# Mutating a helical minibinder against Q56419

The most distinctive residue at this site is a loop proline, flanked by hydrophobic residues and acidic side chains. It belongs to the target, the protein with UniProt accession Q56419, and the binder facing it is a 104-residue minibinder. All structures and binding outcomes here are computed, with nothing measured experimentally.

Target: MEGRTLEEVQEEVFKRHGVLVPKKELEDLAKALEEAGLLLTEKVEARLKEEEEKLKRERPMRLAGLSYPEGEREARAFLEAFRASYPGEGEEARVLLMPHLEPSRVPEVYGAALAALEKTPPPERIYLVGVAHRPLKEKAAALPVPFQTPFGPALPDLPALQALDALLPFELFNTPLAFREEHSLELPLFFLKGRFPEARVLPLLVARRSPELGEALKVVLRDFPGLLVLAVDLSHVGPRFGDTPLTRTLAEEARRRDLGFLERLAEGEPEAALAFLGANPTRIDGVEVVASLLPLLRERKGKVLAHRLDLEAPTLSAVGAGTLVL

Starting binder: SPIEEAKRLIEEAIRLAQEGREEEALEKLKEAIKILIENGASPEEVAEIAFRAAMELVRRGAPPELILRLVKEVARAAEEAGASPETVQKIAVEAYDRIREEVG

Structure prediction before any mutation:
């Protein structure tokens, strides 16, 4: 009962249907609905606790058969097809920025990431930093469990994760359920695990700017060297994102904004990259990740390998995706 | 005095760590650190105390995850005593660095 009294309900029923329902019958119905709602709530809570406990042991594939093949043989062919969609050469990456947008929508952007990985010595571990699409209890989170892939499990780097947690002023292992459906980790991980099957992973999510995360990662990367991956999308424009319908002019502006951002990152100037975005800081998916990781991006020069503004004609909207090596 | 009580708790924590009584040592250490933070101790002073306790556990062969837990719990005690997130992180980083330098 959305704050209505039984008398108000009784009056409304009478007004709409011409029937006066006795107060006792309304009381009995309200009690039954309350009891049913309590049982449903308990069932949902028990299910969520069950899912949370499963996620403390492993994170299963959620997008196999949807965004990438489930079988290992088909998955390897999928990787090769994506590499082939980018005809260029990569560059060695110590930091890789890559998308988490649906791979089939930006195949050459993922292909550019694969090209960079070909030039990159196999790392002992990968710091995979995605964007939380569900609320976190803290500014950032990790899930220290195997992530399943068609190439086998991506094992967590527990010593590095434990060091990272120790250096943060909040609990790093704080929201297991946020990882259940998080594609910003799963989609990039497919490509990373396919190329570096022996690398351990630190699967990290950022919900809000955390300077503390960047400072802690600077220490942890010093002692546990590895590949840093920023799994982020770029501009989000059009009605699907609360904007006016996409026009040619707005698309050109979004593309210029994406490239200006990436180029400033490639110059080792992450603060300038954030400032360049101007009045629309929430228009780029990865802003909170970049803003959190400033100590790791400063003075690190590199190259933009690819960019696409993916147009969604039915919604008059677009999402940008890029590949940057530092 | 609060400072003298903190010193007593620290020495007790060190003795418990030397005896391999890790949980009891940690509880005494956390109590001492709350007192010290409430009375103006610097992050460096708190980190040194954490380092001393950690090194007794290292000497007894404590696993790395226990040492990292000690660092985390010391920083948490400072937070509970009102230290800013920046100060809490500085304590943890300083303690971690000192332990790392000694252990390799």
């Amino acid at each position: 009962m959305e704050g209505r009294t039984l008398e108000e309900v009784q009056e409304e029923v009478f007004k709409r249907h011409g029937v006066l329902v006795p107060k006792k019958e309304l009381e009995d119905l309200a009690k039954a609905l309350e009891e049913a709602g309590l049982l449903l709530t308990e069932k949902v809570e028990a299910r969520l606790k069950e899912e949370e406990e499963k996620l403390k042991r492993e994170r299963p594939m959620r997008l196999a058969g949807l965004s990438y093949p489930e079988g290992e043989r088909e998955a390897r062919a999928f990787l090769e097809a994506f590499r082939a969609s980018y005809p260029g050469e990569g560059e060695e990456a110590r930091v890789l920025l890559m998308p988490h947008l649906e791979p089939s929508r930006v195949p050459e952007v993922y292909g550019a990431a694969l090209a960079a990985l070909e030039k990159t010595p196999p790392p002992e571990r990968i710091y995979l930093v995605g964007v939380a699409h569900r609320p976190l209890k803290e500014k950032a989170a990790a899930l220290p469990v195997p992530f399943q892939t068609p190439f086998g499990p991506a094992l967590p780097d527990l010593p590095a994760l434990q060091a990272l947690d120790a250096l943060l002023p909040f609990e790093l292992f704080n929201t297991p359920l946020a990882f259940r459906e998080e594609h910003s980790l799963e989609l990039p991980l497919f490509f990373l695990k396919g190329r570096f099957p022996e690398a351990r992973v630190l699967p990290l999510l950022v919900a809000r700017r955390s300077p503390e995360l960047g400072e802690a990662l600077k220490v942890v990367l010093r002692d546990f060297p590895g590949l840093l991956v920023l799994a982020v999308d770029l501009s989000h424009v059009g009605p699907r994102f609360g904007d006016t319908p996409l026009t040619r002019t707005l698309a050109e502006e979004a593309r210029r904004r994406d490239l200006g951002f990436l180029e400033r990152l490639a110059e080792g100037e992450p603060e300038a990259a954030l400032a360049f975005l101007g009045a629309n800081p929430t228009r780029i998916d990865g802003v909170e990740v970049v803003a959190s990781l400033l100590p790791l991006l400063r003075e690190r020069k590199g190259k933009v390998l690819a960019h696409r503004l993916d147009l969604e004609a039915p919604t008059l909207s677009a999402v940008g995706a890029g590949t940057l090596v530092l | 005095s609060p400072i003298e009580e903190a010193k007593r708790l620290i020495e007790e924590a060190i003795r418990l760590a030397q005896e391999g009584r890790e949980e009891e040592a940690l509880e005494k250490l956390k109590e001492a650190i709350k007192i010290l933070i409430e009375n103006g101790a610097s992050p460096e002073e708190v980190a040194e105390i954490a380092f001393r306790a950690a090194m007794e556990l290292v000497r007894r062969g404590a696993p790395p995850e226990l040492i990292l837990r000690l660092v985390k719990e010391v920083a948490r005690a400072a937070e509970e005593a009102g230290a800013s997130p920046e100060t809490v992180q500085k304590i943890a980083v300083e303690a971690y660095d000192r332990i790392r330098e000694e252990v390799g």

That proline is target P169, and the binder approaches its surroundings with helices 4 and 5. On helix 4, K72 hydrogen-bonds to the target backbone at D165, L168 and F170. On helix 5, P85 and V88 rest against P169, A92 and Y96 cover target L167, and D97 and R100 form salt bridges with target R222 and D223, respectively.

A script chooses the mutations. Each mutant is built on, and compared with, the parent, meaning the best design so far.

## V93I and I99F

This mutant looks like a far worse binder than the parent in the prediction. On binder helix 5, V93 only grazes target L167 and V219, while isoleucine, one carbon larger, settles against both. Binder position 99 makes no lasting target contact before or after. The contacts don't explain the loss, and the starting design remains the parent.

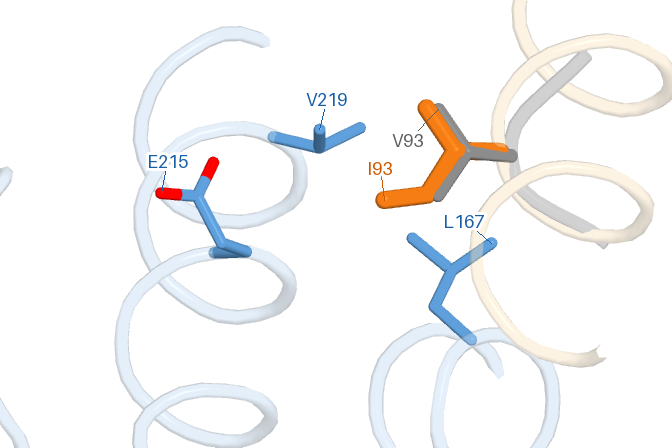
Binder V93I beside target L167, E215 and V219, with the old side chain gray, the new one orange and target residues blue. Each close-up shows one of several predicted models, with close polar atoms joined by dashes; the text goes by what most predictions agree on, which may be fewer bonds.

## L68Y, Q89W and V93I

The predicted result is a large regression from the parent. In the parent, binder L68 lies against target Q162, A163 and A166, and binder Q89 hydrogen-bonds to the backbone of target L167 and E212. The mutant cannot be placed reliably, so its contacts are unknown. Bulky rings may fit these spots poorly, but no single mutation can be blamed. The set is dropped.

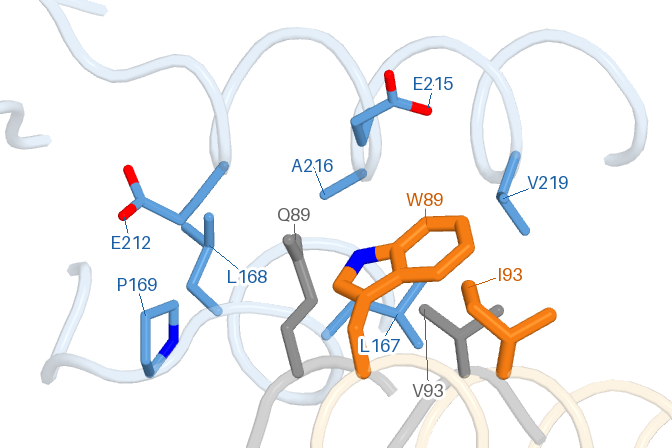
Binder Q89W and V93I, with target residues including L167, P169, E212 and V219.

## V93I and I99W

With these mutations, predicted affinity stays about where it was. Binder I93 again meets target L167 and V219, and W99 finds no steady partner on the target. Tryptophan fares much better than phenylalanine in the same background, so bulk alone seems a poor explanation for the earlier loss. The parent is unchanged.

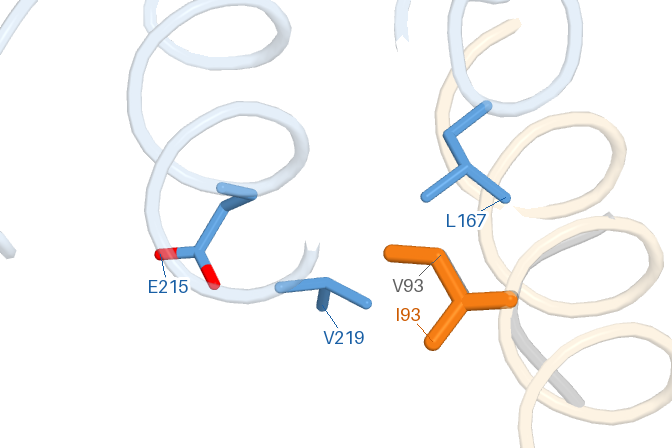
Binder V93I near target L167, E215 and V219.

## E79K and V93I

This mutant's computed affinity rises above the parent's. On binder helix 4, E79 only brushes target P169, whereas lysine can donate a hydrogen bond to its backbone, and does. Binder I93 makes its hydrophobic contacts with target L167 and V219.

The gain comes even though binder L68 loses target A166 and binder E86 approaches the similarly charged target E212. Either mutation could contribute, and both are carried forward.

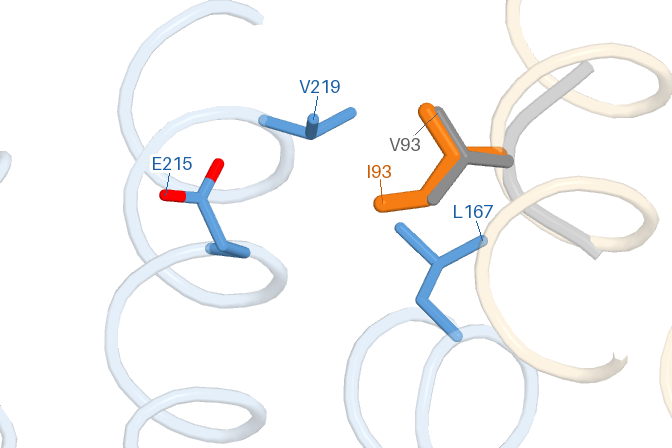
Binder V93I shown with target L167, E215 and V219.

## K79E and V88I

In the model, this pair seems unfavorable to binding, though with some doubt. Returning binder position 79 to glutamate removes the hydrogen bond to target P169. On helix 5, I88 sits against that proline just as valine does, so the larger side chain adds no new partner that might compensate. Neither mutation is kept.

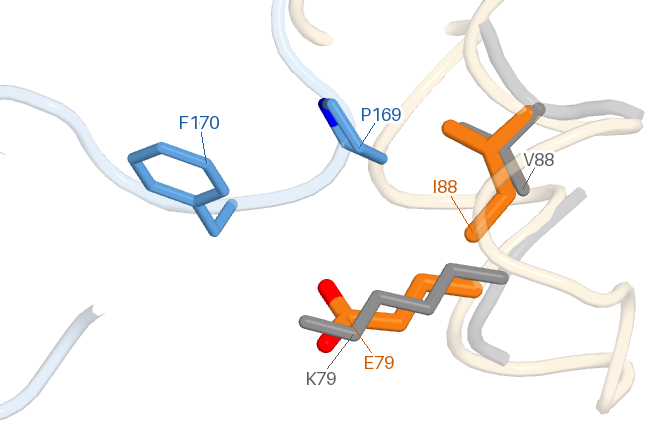
Binder V88I and K79E around target P169 and F170.

## P85R and D97E

The likely effect is that predicted binding gets weaker. Binder R85 retains the contact with target P169, adds F170 and forms a salt bridge with E138, as does binder K79. Binder E97 keeps the bridge to target R222.

Elsewhere, binder K72 loses its hydrogen bond to target L168, I93 leaves target V219, and R100 presses near the positive target R222. Those changes may outweigh the new contacts. The parent stays.

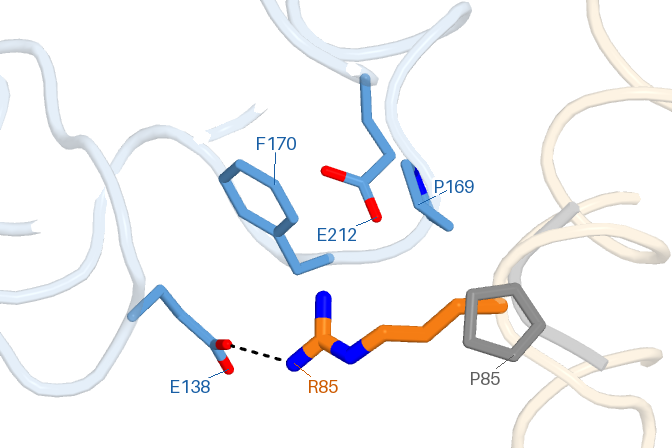
Binder P85R with target E138, P169, F170 and E212.

## A75V and K79E

As modelled, this mutant is probably a worse binder than the parent. On binder helix 4, A75 has no steady target contact, and valine only skims target A166, L168 and P169. E79 gives up the hydrogen bond to P169. The binder also shifts, separating its Q89 from target P169 and its I93 from target L167. Light new contacts may be a poor trade for established ones, and the pair is discarded.

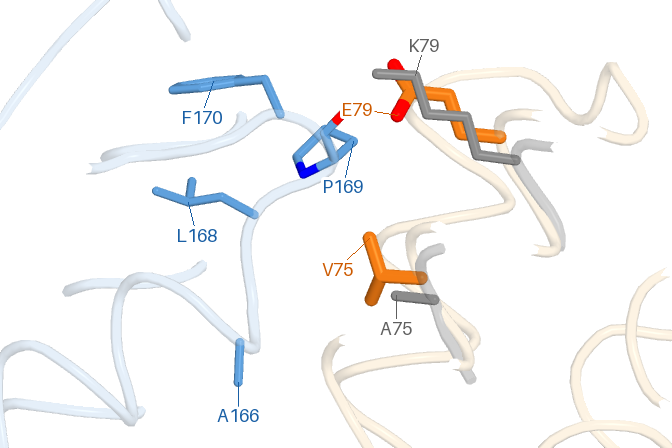
Binder K79E and A75V beside target A166, L168, P169 and F170.

## V71I and D97E

The predicted result is an improvement on the parent. On binder helix 4, V71 hardly reaches target A166, while isoleucine nestles against it. A slightly longer hydrophobic side chain plausibly suits a partner as small as alanine. Binder E97 preserves the salt bridge to target R222 with a longer reach.

Binder E86 also moves away from target E212, although I93 loses target V219 and R100 nears target R222. The credit can't be divided, and both mutations enter the parent.

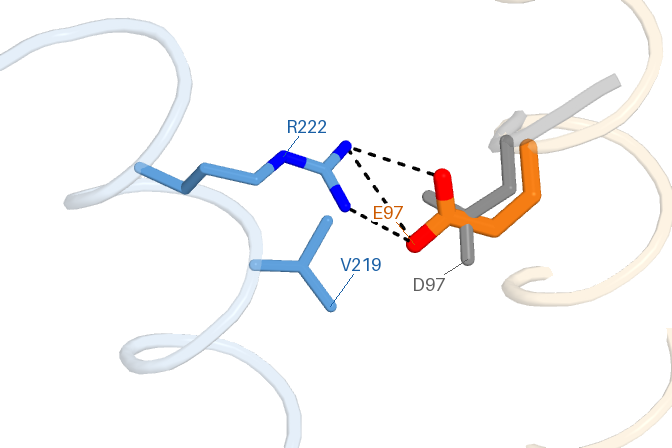
Binder D97E with target V219 and R222.

## K30R and K79E

With this pair, expected affinity is essentially unchanged. Binder position 30, on helix 2, has no steady target contact with either side chain. In this parent, binder K79 only brushes target E138, P169 and F170, without the earlier hydrogen bond. That may be why glutamate, which still grazes P169, appears to cost little here. The parent keeps both lysines.

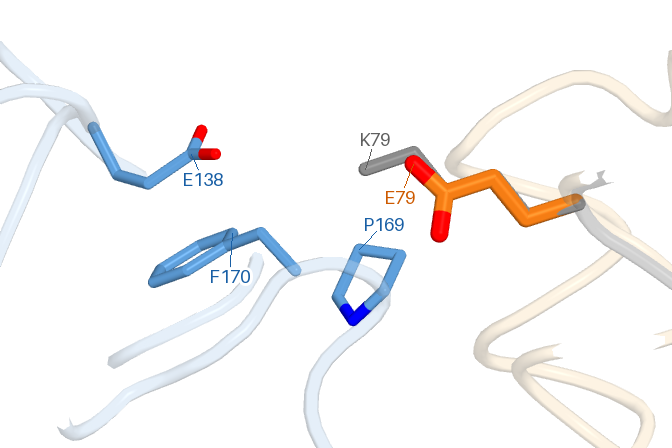
Binder K79E near target E138, P169 and F170.

## I71A, K79E and E97D

This mutant's predicted affinity sinks far below the parent's. Binder A71 no longer reaches target A166, and its helix 4 neighbors loosen too: E65 loses a backbone hydrogen bond with target Q162, L68 leaves target A163, and K72 leaves A166.

Binder position 79 remains marginal, D97 still pairs with target R222, and I93 regains target V219. That points toward I71A as the main cause, though it isn't tested alone. None of the mutations is retained.

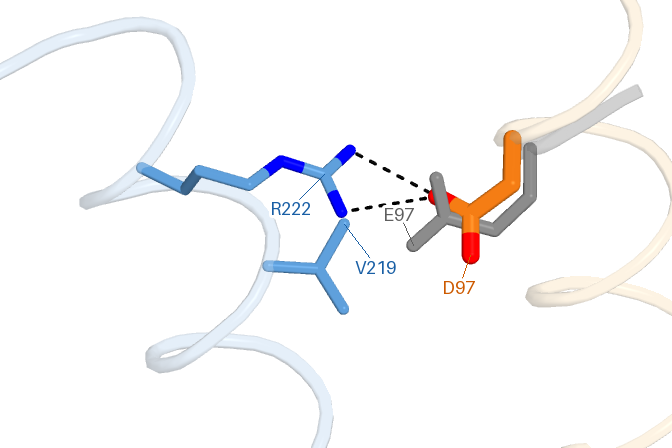
Binder E97D beside target V219 and R222.

## E97Y and R100Q

Placed in the parent, these mutations are predicted to be strongly unfavorable to binding. Binder E97 and R100 offer complementary charges to target R222 and D223. Tyrosine and glutamine are neutral and cannot form those salt bridges, which may explain the loss. The mutant has no dependable bound arrangement from which to read new contacts, and the parent stands.

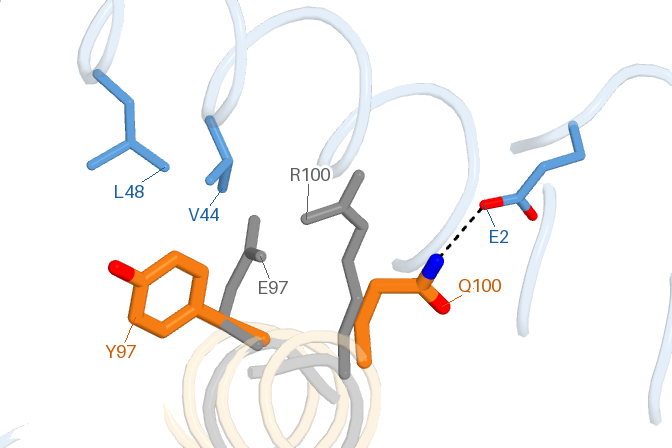
Binder R100Q and E97Y, with the old binder laid onto the new pose and target E2, V44 and L48 drawn.

## L57F, E80A and P85R

The expected effect is that binding gets slightly stronger. Binder positions 57, on helix 3, and 80, on helix 4, have no lasting target contact before or after. Where binder P85 meets only target P169, arginine also lies along F170 and pairs its charged tip with E138.

R85 is the visible gain, but it also appears in an earlier mutant that probably loses ground, so context or the accompanying mutations may matter. All three are carried forward.

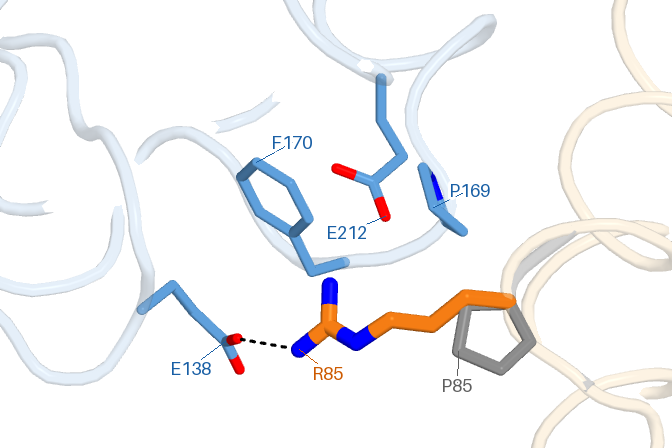
Binder P85R among target E138, P169, F170 and E212.

## K72V and R85L

In the prediction, this mutant looks like a far worse binder than the parent. Binder V72 still touches target A166, but cannot reproduce lysine's salt bridge to D165 or its hydrogen bonds to the target backbone. Binder L85 keeps target P169 while giving up E138 and F170.

Binder I71 also loses target A166, and R76 its bridge to target E171. Hydrophobic contact alone apparently cannot replace this polar network. Both mutations are rejected.

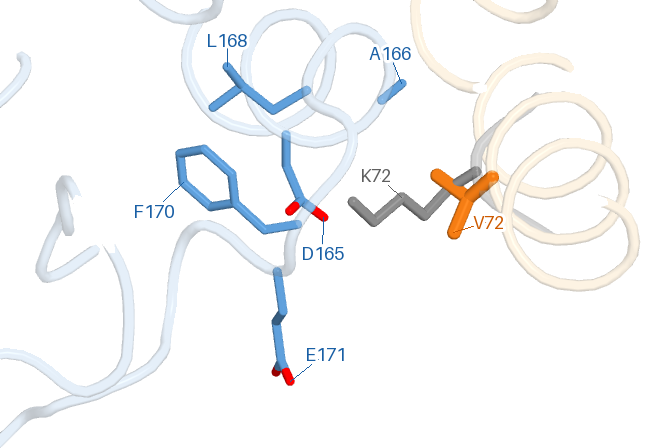
Binder K72V with target D165, A166, L168, F170 and E171.

## L68Q, I71W and Q89F

The computed result is a large regression from the parent. Binder L68 and I71 normally fit against target Q162, A163 and A166, while binder Q89 bonds to the target backbone. Glutamine makes position 68 polar, tryptophan may crowd position 71, and phenylalanine cannot make Q89's hydrogen bonds. These remain inferences, because the mutant has no trustworthy pose. It is not kept.

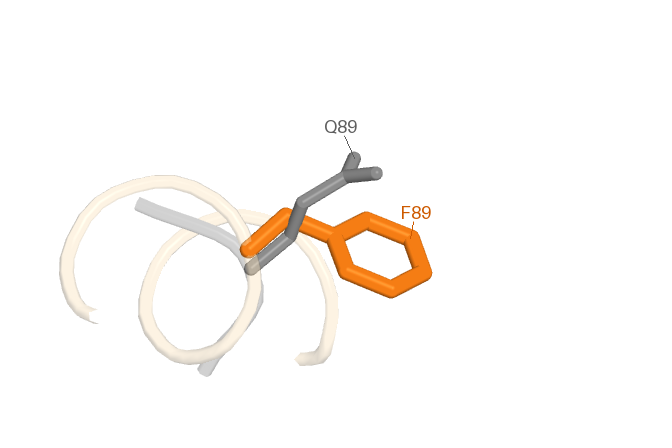
Binder Q89F, with the old binder laid onto the new pose and no target residue close enough to draw.

## The resulting design and what the target wants

The best design is the L57F, E80A and P85R mutant, which also inherits V71I, E79K, V93I and D97E. It is predicted to bind far better than the start, with a confidently modelled interface.

Final binder: SPIEEAKRLIEEAIRLAQEGREEEALEKLKEAIKILIENGASPEEVAEIAFRAAMEFVRRGAPPELILRLIKEVARAAKAAGASRETVQKIAIEAYERIREEVG

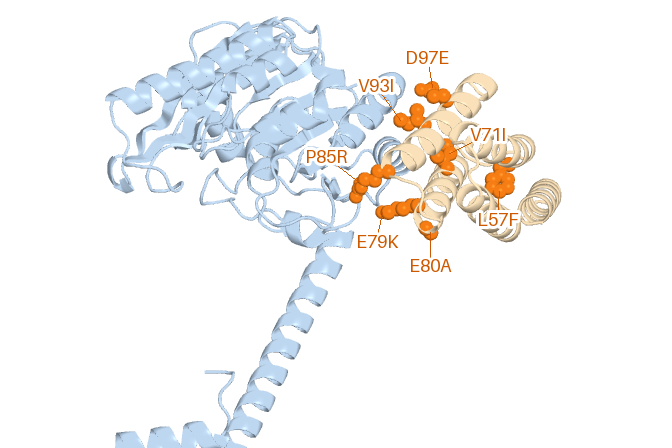
The final complex, with the target pale blue, the binder pale orange and side chains that differ from the start as orange spheres.

The predictions favor medium-sized aliphatic side chains on binder helix 4, with L68 against target Q162 and A163, and I71 against A166. On helix 5, V88 covers target P169, while A92, I93 and Y96 gather around target L167.

Around that core, they favor hydrogen-bond donors for the exposed target backbone, supplied by binder K72 and Q89. They also favor matched charges: binder K72, R76, R85 and R100 face target D165, E171, E138 and D223, respectively, and an acid at binder position 97 faces target R222.

The changes to avoid, all judged from combined mutations, are aromatics at binder position 89, tyrosine or glutamine at 68, alanine or tryptophan at 71, and removing the charges at 72 and 85 or at 97 and 100. Phenylalanine at 99 is also disfavored, so even a position without target contacts can matter to predicted binding.